# Minibinder edits against a Corynebacterium argentoratense cupin

The target is the Cupin 2 conserved barrel domain-containing protein from Corynebacterium argentoratense.

Target sequence: MFYSDLFNDAPEPRQGARPAVARLATLPGANIIVFRFAPGQCLNDHTAAHPITVQCVRGELDFTVYTSAPGSTATTTQAFRLRPGRVIHLDAYELHRVDAVDGCDDALLLLTMLTTD

Starting binder sequence: GLSESEKKAEKRAINLLKEQLKELKKMKNKKEYKRIVRKYRIKVRREAKKGTRLYKRFELLFELLEKGDDPFDAGILLFLMFDIEFDFKDNN

Structure prediction before any mutation:
């Protein structure tokens, strides 16, 4: 069993281009991670080795997904404004990025890595 | 899913990436960053055939690593892309 109050357990904000991060738990079938975004911070384009769910549990964040159709070189870009009440699921290896939103000076992203095959 | 050969190649590459992170944490100056990253790019590339998903994941990883110069940022990327554990307690 795992329990967390993310507002208490989130890391202190950090300087630099990347958000602060804390691994809250490594569980059977799931890794629970929180990111804390200060102004101007981002996670650049990347993929994850596992399917993920992401939620913004405080503030707002911009989540961008890049999709290529099978057999196509064209990339479709979808942008989602995350705020409390919104959730995204991505399969492993889908390209995405996360950006702090102008005018929001503190945001929390809950990342759950789904490690069960 | 991955074949048994691809799973073994991924495991060997992940071990190399863990070694890279250890070297990056011990680097004496930022000039060593590029040398270490390029050293491991060569080693890791050997673990996957060109054109495979695994090869493409390594190429994306190293494109991103070579644009940076900070071991903390490299650690974040390795964690996100390959589930490689590192110490997140960086206060700089």
């Amino acid at each position: 069993m795992f329990y967390s109050d993310l507002f208490n357990d989130a890391p202190e904000p950090r300087q630099g281009a990347r958000p602060a991060v804390a691994r809250l738990a490594t569980l059977p079938g799931a890794n629970i991670i929180v990111f804390r975004f200060a102004p101007g911070q981002c996670l650049n384009d990347h993929t994850a080795a596992h399917p993920i769910t992401v939620q913004c549990v405080r503030g707002e964040l911009d989540f961008t997904v890049y999709t290529s159709a099978p057999g196509s070189t064209a990339t479709t870009t979808q942008a989602f404004r995350l705020r409390p009440g919104r959730v995204i699921h991505l399969d492993a290896y889908e390209l995405h990025r996360v950006d702090a939103v102008d005018g929001c000076d503190d945001a929390l992203l809950l990342l759950t890595m789904l490690t069960t095959d | 899913g991955l074949s048994e050969s691809e799973k073994k190649a991924e495991k060997r590459a992940i071990n190399l990436l863990k070694e890279q992170l250890k070297e990056l944490k011990k680097m004496k100056n930022k000039k060593e960053y590029k040398r270490i990253v390029r050293k491991y790019r060569i080693k890791v590339r050997r673990e996957a055939k060109k054109g495979t998903r695994l090869y493409k994941r390594f190429e994306l990883l190293f494109e991103l690593l070579e644009k940076g110069d900070d071991p903390f940022d490299a650690g974040i990327l390795l964690f996100l892309m390959f589930d490689i554990e590192f110490d997140f307690k960086d206060n700089n």

All structures and outcomes described here come from computation, and none has been measured in an experiment.

## R53V+D73P

This mutant is predicted to destabilize the complex relative to the starting design, which remains the baseline. Binder R53, in helix 3, rests against target Y93, and the shorter valine keeps no steady contact. In helix 4, P73 lies against target R18 as the aspartate does, but proline removes a negative charge and may strain the helix. Elsewhere, binder L80 leaves target L43, binder M81 leaves target H46, and binder D83 loses its salt bridge to target R23. Either edit could be responsible.

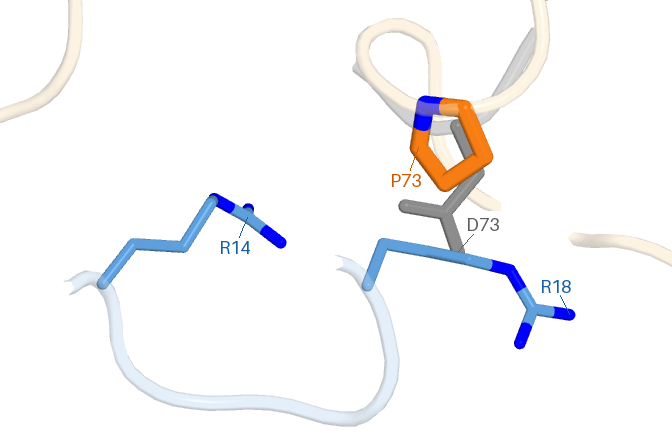
Binder edit D73P, with the old side chain in gray, the new one in orange, and target R14 and R18 in blue. In every panel, a dashed line is a polar contact in that particular model; some don't hold up in repeat predictions, and the text doesn't count them.

## F79V+D83T

Predicted affinity decreases sharply with F79V+D83T, and neither edit is kept. In the baseline, F79 in helix 4 lies across target R23, I33 and M113, while binder loop residue D83 forms a salt bridge with target R23 and a hydrogen bond to target H50. The mutant cannot be placed reliably on the target. Valine is probably too short to cover the same patch, and threonine lacks the charge for a salt bridge.

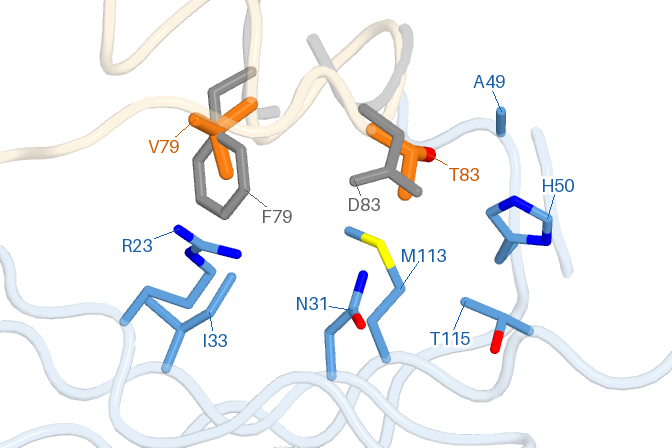
Binder edits F79V+D83T with target R23, N31, I33, H50 and M113 among the residues drawn.

## F79I+D83Y

F79I+D83Y is predicted to diminish binding greatly, so the starting design stays. Again there is no trustworthy bound arrangement from which to read new contacts. Isoleucine is hydrophobic but branches close to the backbone, which may limit its reach toward target I33. Tyrosine replaces the small acid beside target R23 and H50 with a bulky neutral ring. The two effects cannot be separated.

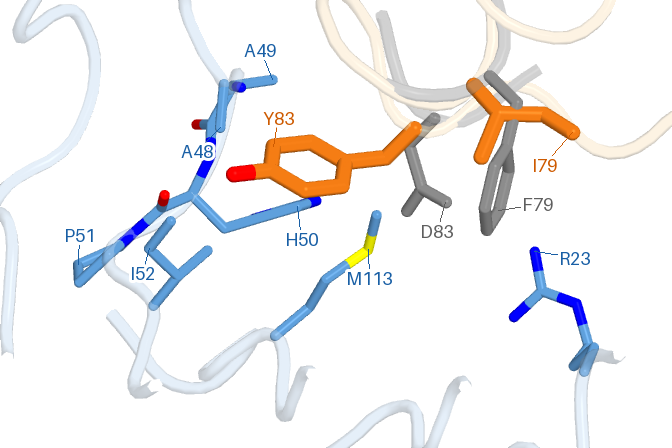
Binder edits F79I+D83Y laid onto the baseline's pose, with target residues including R23, H50 and M113.

## D83T+E85Q+F88A

These loop edits are predicted to destabilize the complex severely and are discarded. All three original residues meet target R23: binder D83 and E85 form salt bridges with it, and binder F88 leans on both it and target V21. With the acids neutralized and the ring removed, the binder's position becomes uncertain. Binder F79 is intact here, which suggests that the loop matters in its own right.

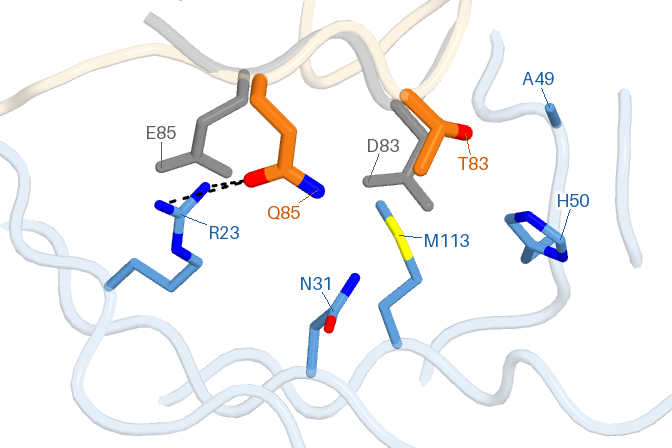
Binder edits D83T+E85Q with target R23, N31, A49, H50 and M113.

## R57E+I76V+E85K

Predicted affinity increases with R57E+I76V+E85K, and this mutant becomes the baseline. In helix 3, E57 keeps the arginine's contact with target Y93 and also reaches target T47, whose hydroxyl is a natural partner for a carboxylate, gaining a hydrogen bond. In helix 4, I76 sits against target V21, whereas V76 only grazes target V21 and F35. Binder K85 gives up the salt bridge to target R23, as does binder D83.

Meanwhile, binder D70 and D73 gain salt bridges to target R14, and binder F72 meets target V21. The gains plausibly outweigh the losses, though no single edit can take the credit.

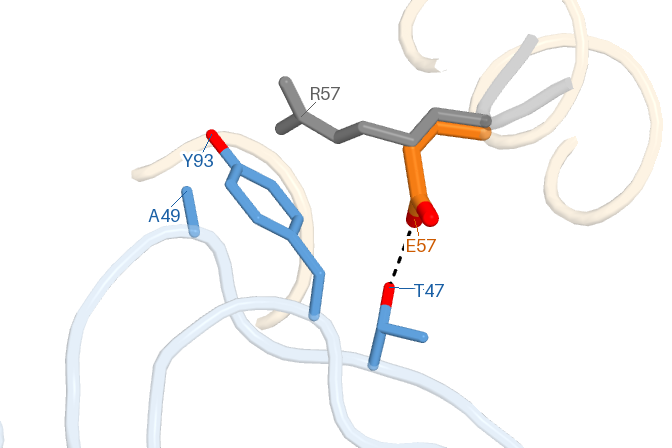
Binder edit R57E with target T47, A49 and Y93.

## R53K+F79M

R53K+F79M leaves predicted affinity about the same and is not carried forward. In the baseline, R53 hydrogen-bonds to target Y93 and lies against its ring, while the lysine has no lasting contact. Binder M79 retains target I33 but lets go of target R23 and M113.

Binder E57 also loses target T47, but binder D73 gains a salt bridge to target R18 and binder V76 settles against target F35. These shifts may cancel, and an aromatic ring at binder position 79 appears dispensable.

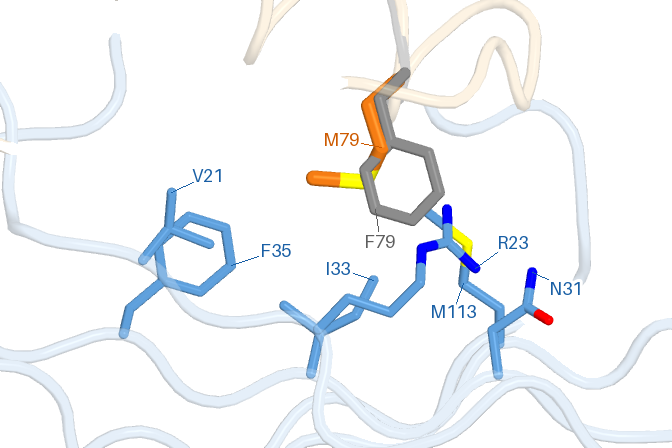
Binder edit F79M with target V21, R23, N31, I33, F35 and M113.

## E57H+K85E+F86Y

This combination is predicted to diminish binding strongly, and the baseline stands. Binder H57 makes the same kinds of contact with target T47 and Y93 as the glutamate. Binder E85 and D83 regain their salt bridges to target R23, while F86Y in the loop removes only a glancing contact with that arginine.

Farther away, binder D70 and D73 lose their salt bridges to target R14, with D73 pairing with target R18 instead, and binder F72 leaves target V21. Those losses may contribute, but the contacts at the edited positions do not explain so large a drop.

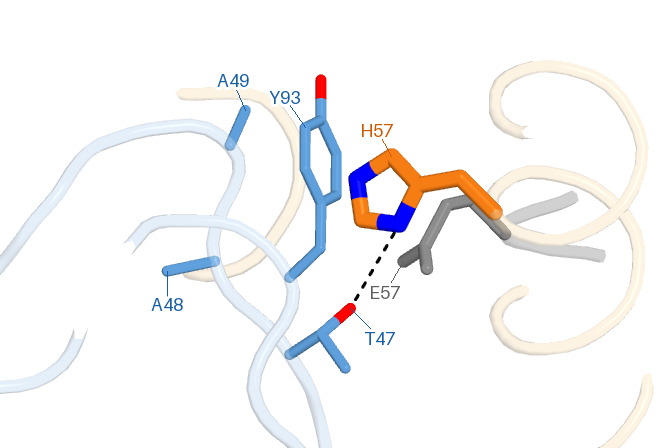
Binder edit E57H with target T47, A48, A49 and Y93.

## R53K+E57Q

With R53K+E57Q, predicted affinity decreases, so both edits are dropped. Binder K53 loses the arginine's hydrogen bond and packing with target Y93, while binder Q57 preserves the contacts with target T47 and Y93. Since R53K is tolerated alongside F79M, the cost may come from the missing charge at position 57, or from a loss at position 53 that nothing offsets here.

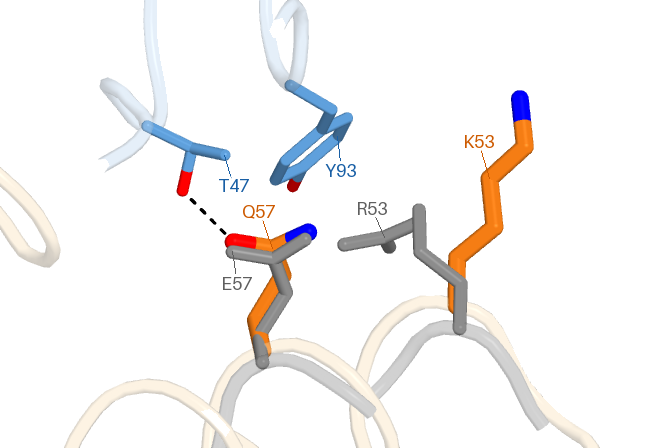
Binder edits R53K+E57Q with target T47 and Y93.

## R53L+V76F+M81R

The predicted stability of the complex is essentially unchanged by R53L+V76F+M81R, and the baseline is retained. Binder L53 loses target Y93, while the larger F76 reaches target F35, L43 and H46. In helix 4, M81 touches target H46 and makes a backbone hydrogen bond with target A49; R81 instead hydrogen-bonds to target T47 and lies along target A48 and Y93.

The binder shifts, gaining salt bridges to target D45 and R18 but pulling binder E57 off its partners. It seems to exchange one set of contacts for another of similar worth.

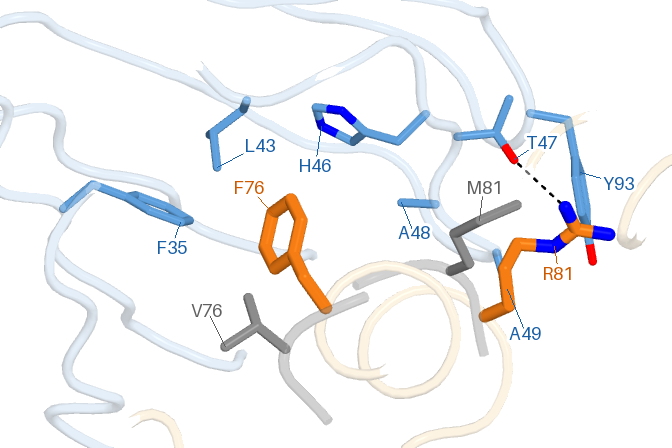
Binder edits V76F+M81R with target F35, L43, H46, T47, A48, A49 and Y93.

## F79M+K85D

F79M+K85D is predicted to boost binding, and both edits join the baseline. Binder M79 again keeps only target I33 of the phenylalanine's partners. Where binder K85 puts a positive charge near target R23, D85 forms a salt bridge with it, and binder D83 recovers its own. Binder D73 also bridges to target R18, although binder F88 comes away from target A22 and R23.

Charge complementarity is a likely contributor. Yet E85 restores the same bridges to target R23 in a mutant that fares far worse, so side-chain length or the accompanying edits probably matter too.

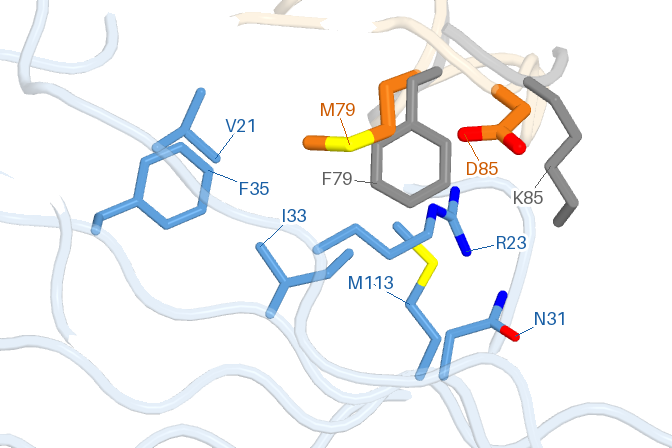
Binder edits F79M+K85D with target V21, R23, N31, I33, F35 and M113.

## L60E+L80I

A large decrease in predicted affinity follows L60E+L80I, which is set aside. In the baseline, L60 in helix 3 only brushes target T47 and L95, whereas L80 in helix 4 nestles among target F35, L43 and H46 and makes a backbone hydrogen bond with target A49. The mutant has no dependable modelled placement. Isoleucine's branching may fit that pocket poorly, or a charge at position 60 may disturb the binder's own packing.

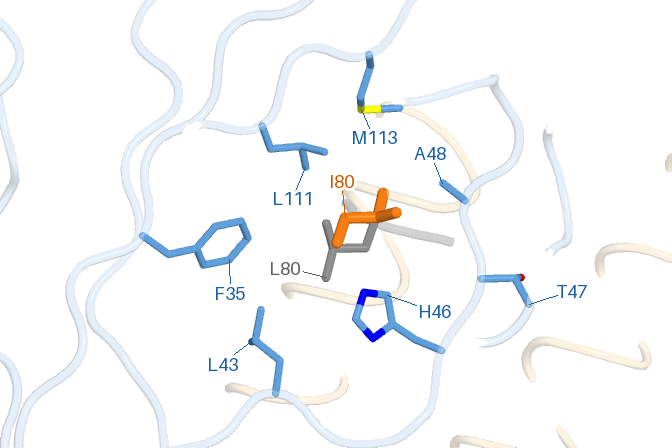
Binder edit L80I with target residues including F35, L43, H46, L111 and M113.

## N15K+G68S

This pair is predicted to stabilize the complex and is carried into the baseline. Neither binder position 15, in helix 1, nor position 68, in a loop, holds a steady target contact before or after. The new contact lies elsewhere, between binder L64 and target H46. A small adjustment of the binder's fold is possible, but the contacts offer no direct explanation.

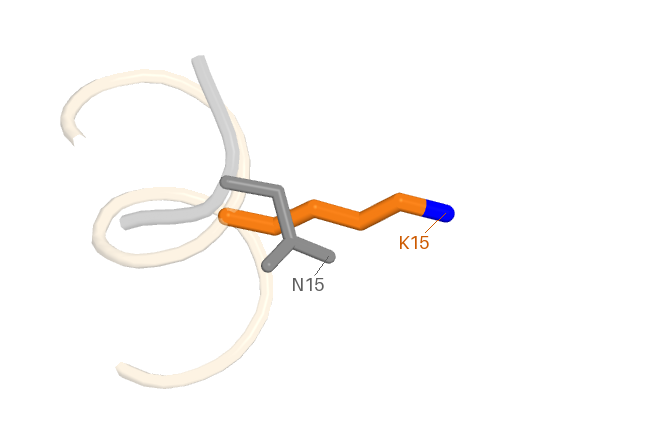
Binder edit N15K, with no target residue near enough to draw.

## A48V+R53K

A48V+R53K is predicted to diminish binding, leaving the baseline as it is. Binder loop position 48 makes no steady target contact as either alanine or valine, and binder K53 rests against target Y93 just as R53 does. The contacts therefore do not account for the decrease.

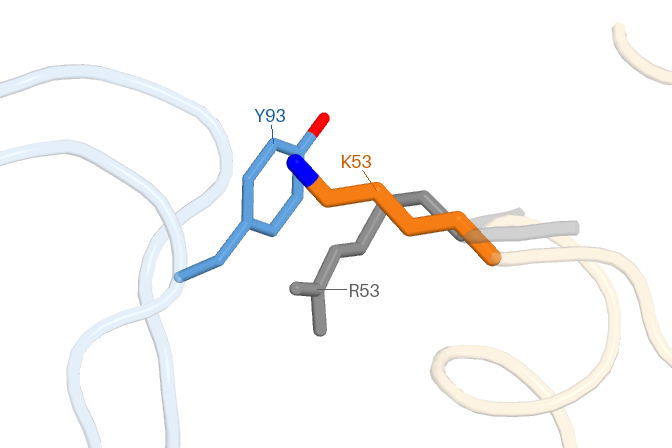
Binder edit R53K with target Y93.

## L60I+D73Y+L80G

Predicted affinity decreases steeply for L60I+D73Y+L80G, and none of the edits is kept. Binder I60 remains marginal to the interface. Binder Y73 abandons the salt bridge with target R18 for contacts with target N44, D45 and H46. Binder G80 makes a backbone hydrogen bond with target A49 but has no side chain to set against target F35, L43 and H46.

The binder also shifts, and its L64 and M81 both leave target H46. Removing the leucine is a plausible cause, especially as glycine tends to weaken helices, but that edit is not isolated.

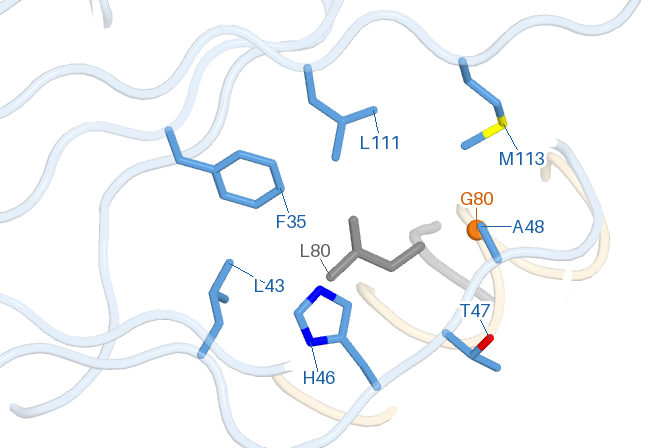
Binder edit L80G with target residues including F35, L43, H46, L111 and M113.

## E63S+N91F

E63S+N91F has no clear effect on predicted binding and is not adopted. Binder position 63, in helix 3, has no persistent target contact in either form. Binder loop residue N91 skims target R14, and the phenylalanine loses even that. Both positions seem too peripheral for these edits to matter.

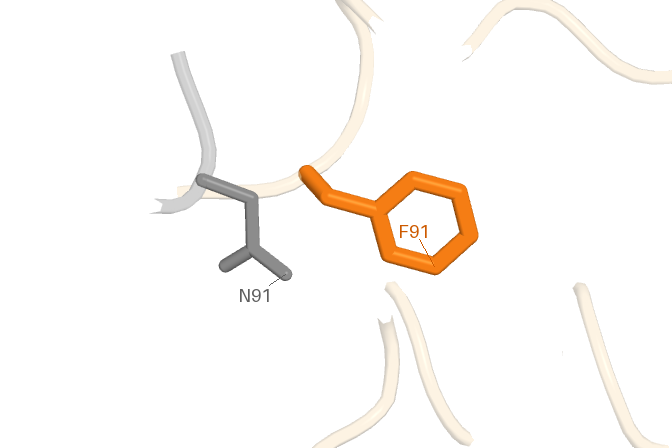
Binder edit N91F, with no target residue within drawing range.

## V76F+M81S+D85P

This mutant is predicted to destabilize the complex, so the baseline holds. Binder F76 adds target L43 and H46 to the valine's contact with target F35, and the binder shifts, as in the earlier mutant with V76F. Binder S81 loses the packing on target H46 and the backbone hydrogen bond with target A49, while binder P85 cannot form the salt bridge to target R23. Because V76F is tolerated in other company, these losses are the likelier cause.

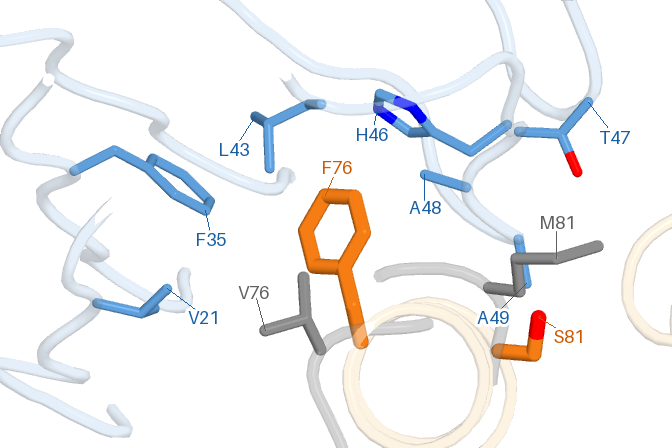
Binder edits V76F+M81S with target residues including F35, L43, H46 and A49.

## N15K+R57E+G68S+I76V+F79M+E85D

The best design overall carries these edits relative to the start. Its predicted affinity is far higher, and its interface is modelled with confidence.

Final binder sequence: GLSESEKKAEKRAIKLLKEQLKELKKMKNKKEYKRIVRKYRIKVRREAKKGTRLYKEFELLFELLEKSDDPFDAGVLLMLMFDIDFDFKDNN

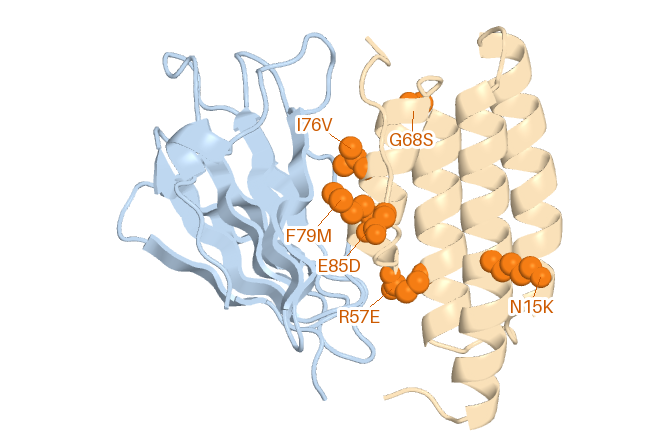
The whole final complex, with the target in pale blue, the binder in pale orange, and side chains that differ from the start as orange spheres.

## What the predictions favor against this target

The predictions favor a hydrophobic face on binder helix 4: L80 against target F35, L43 and H46, methionine or phenylalanine at position 79 against target I33, V76 against target F35, and M81 against target H46. Binder F72 extends this face to target R14, R18 and V21.

Around it, they favor acidic side chains. Binder D83 and D85 pair with target R23, and D83 also hydrogen-bonds to target N31 and H50. Binder D73 pairs with target R18, and binder E57 hydrogen-bonds to target T47 while sharing target Y93 with binder R53. No mutant replacing that arginine improves predicted binding.

The edits to avoid, with the caveat that each comes only in combination, are valine or isoleucine at binder position 79, isoleucine or glycine at 80, and loss of the aspartate at 73 or 83.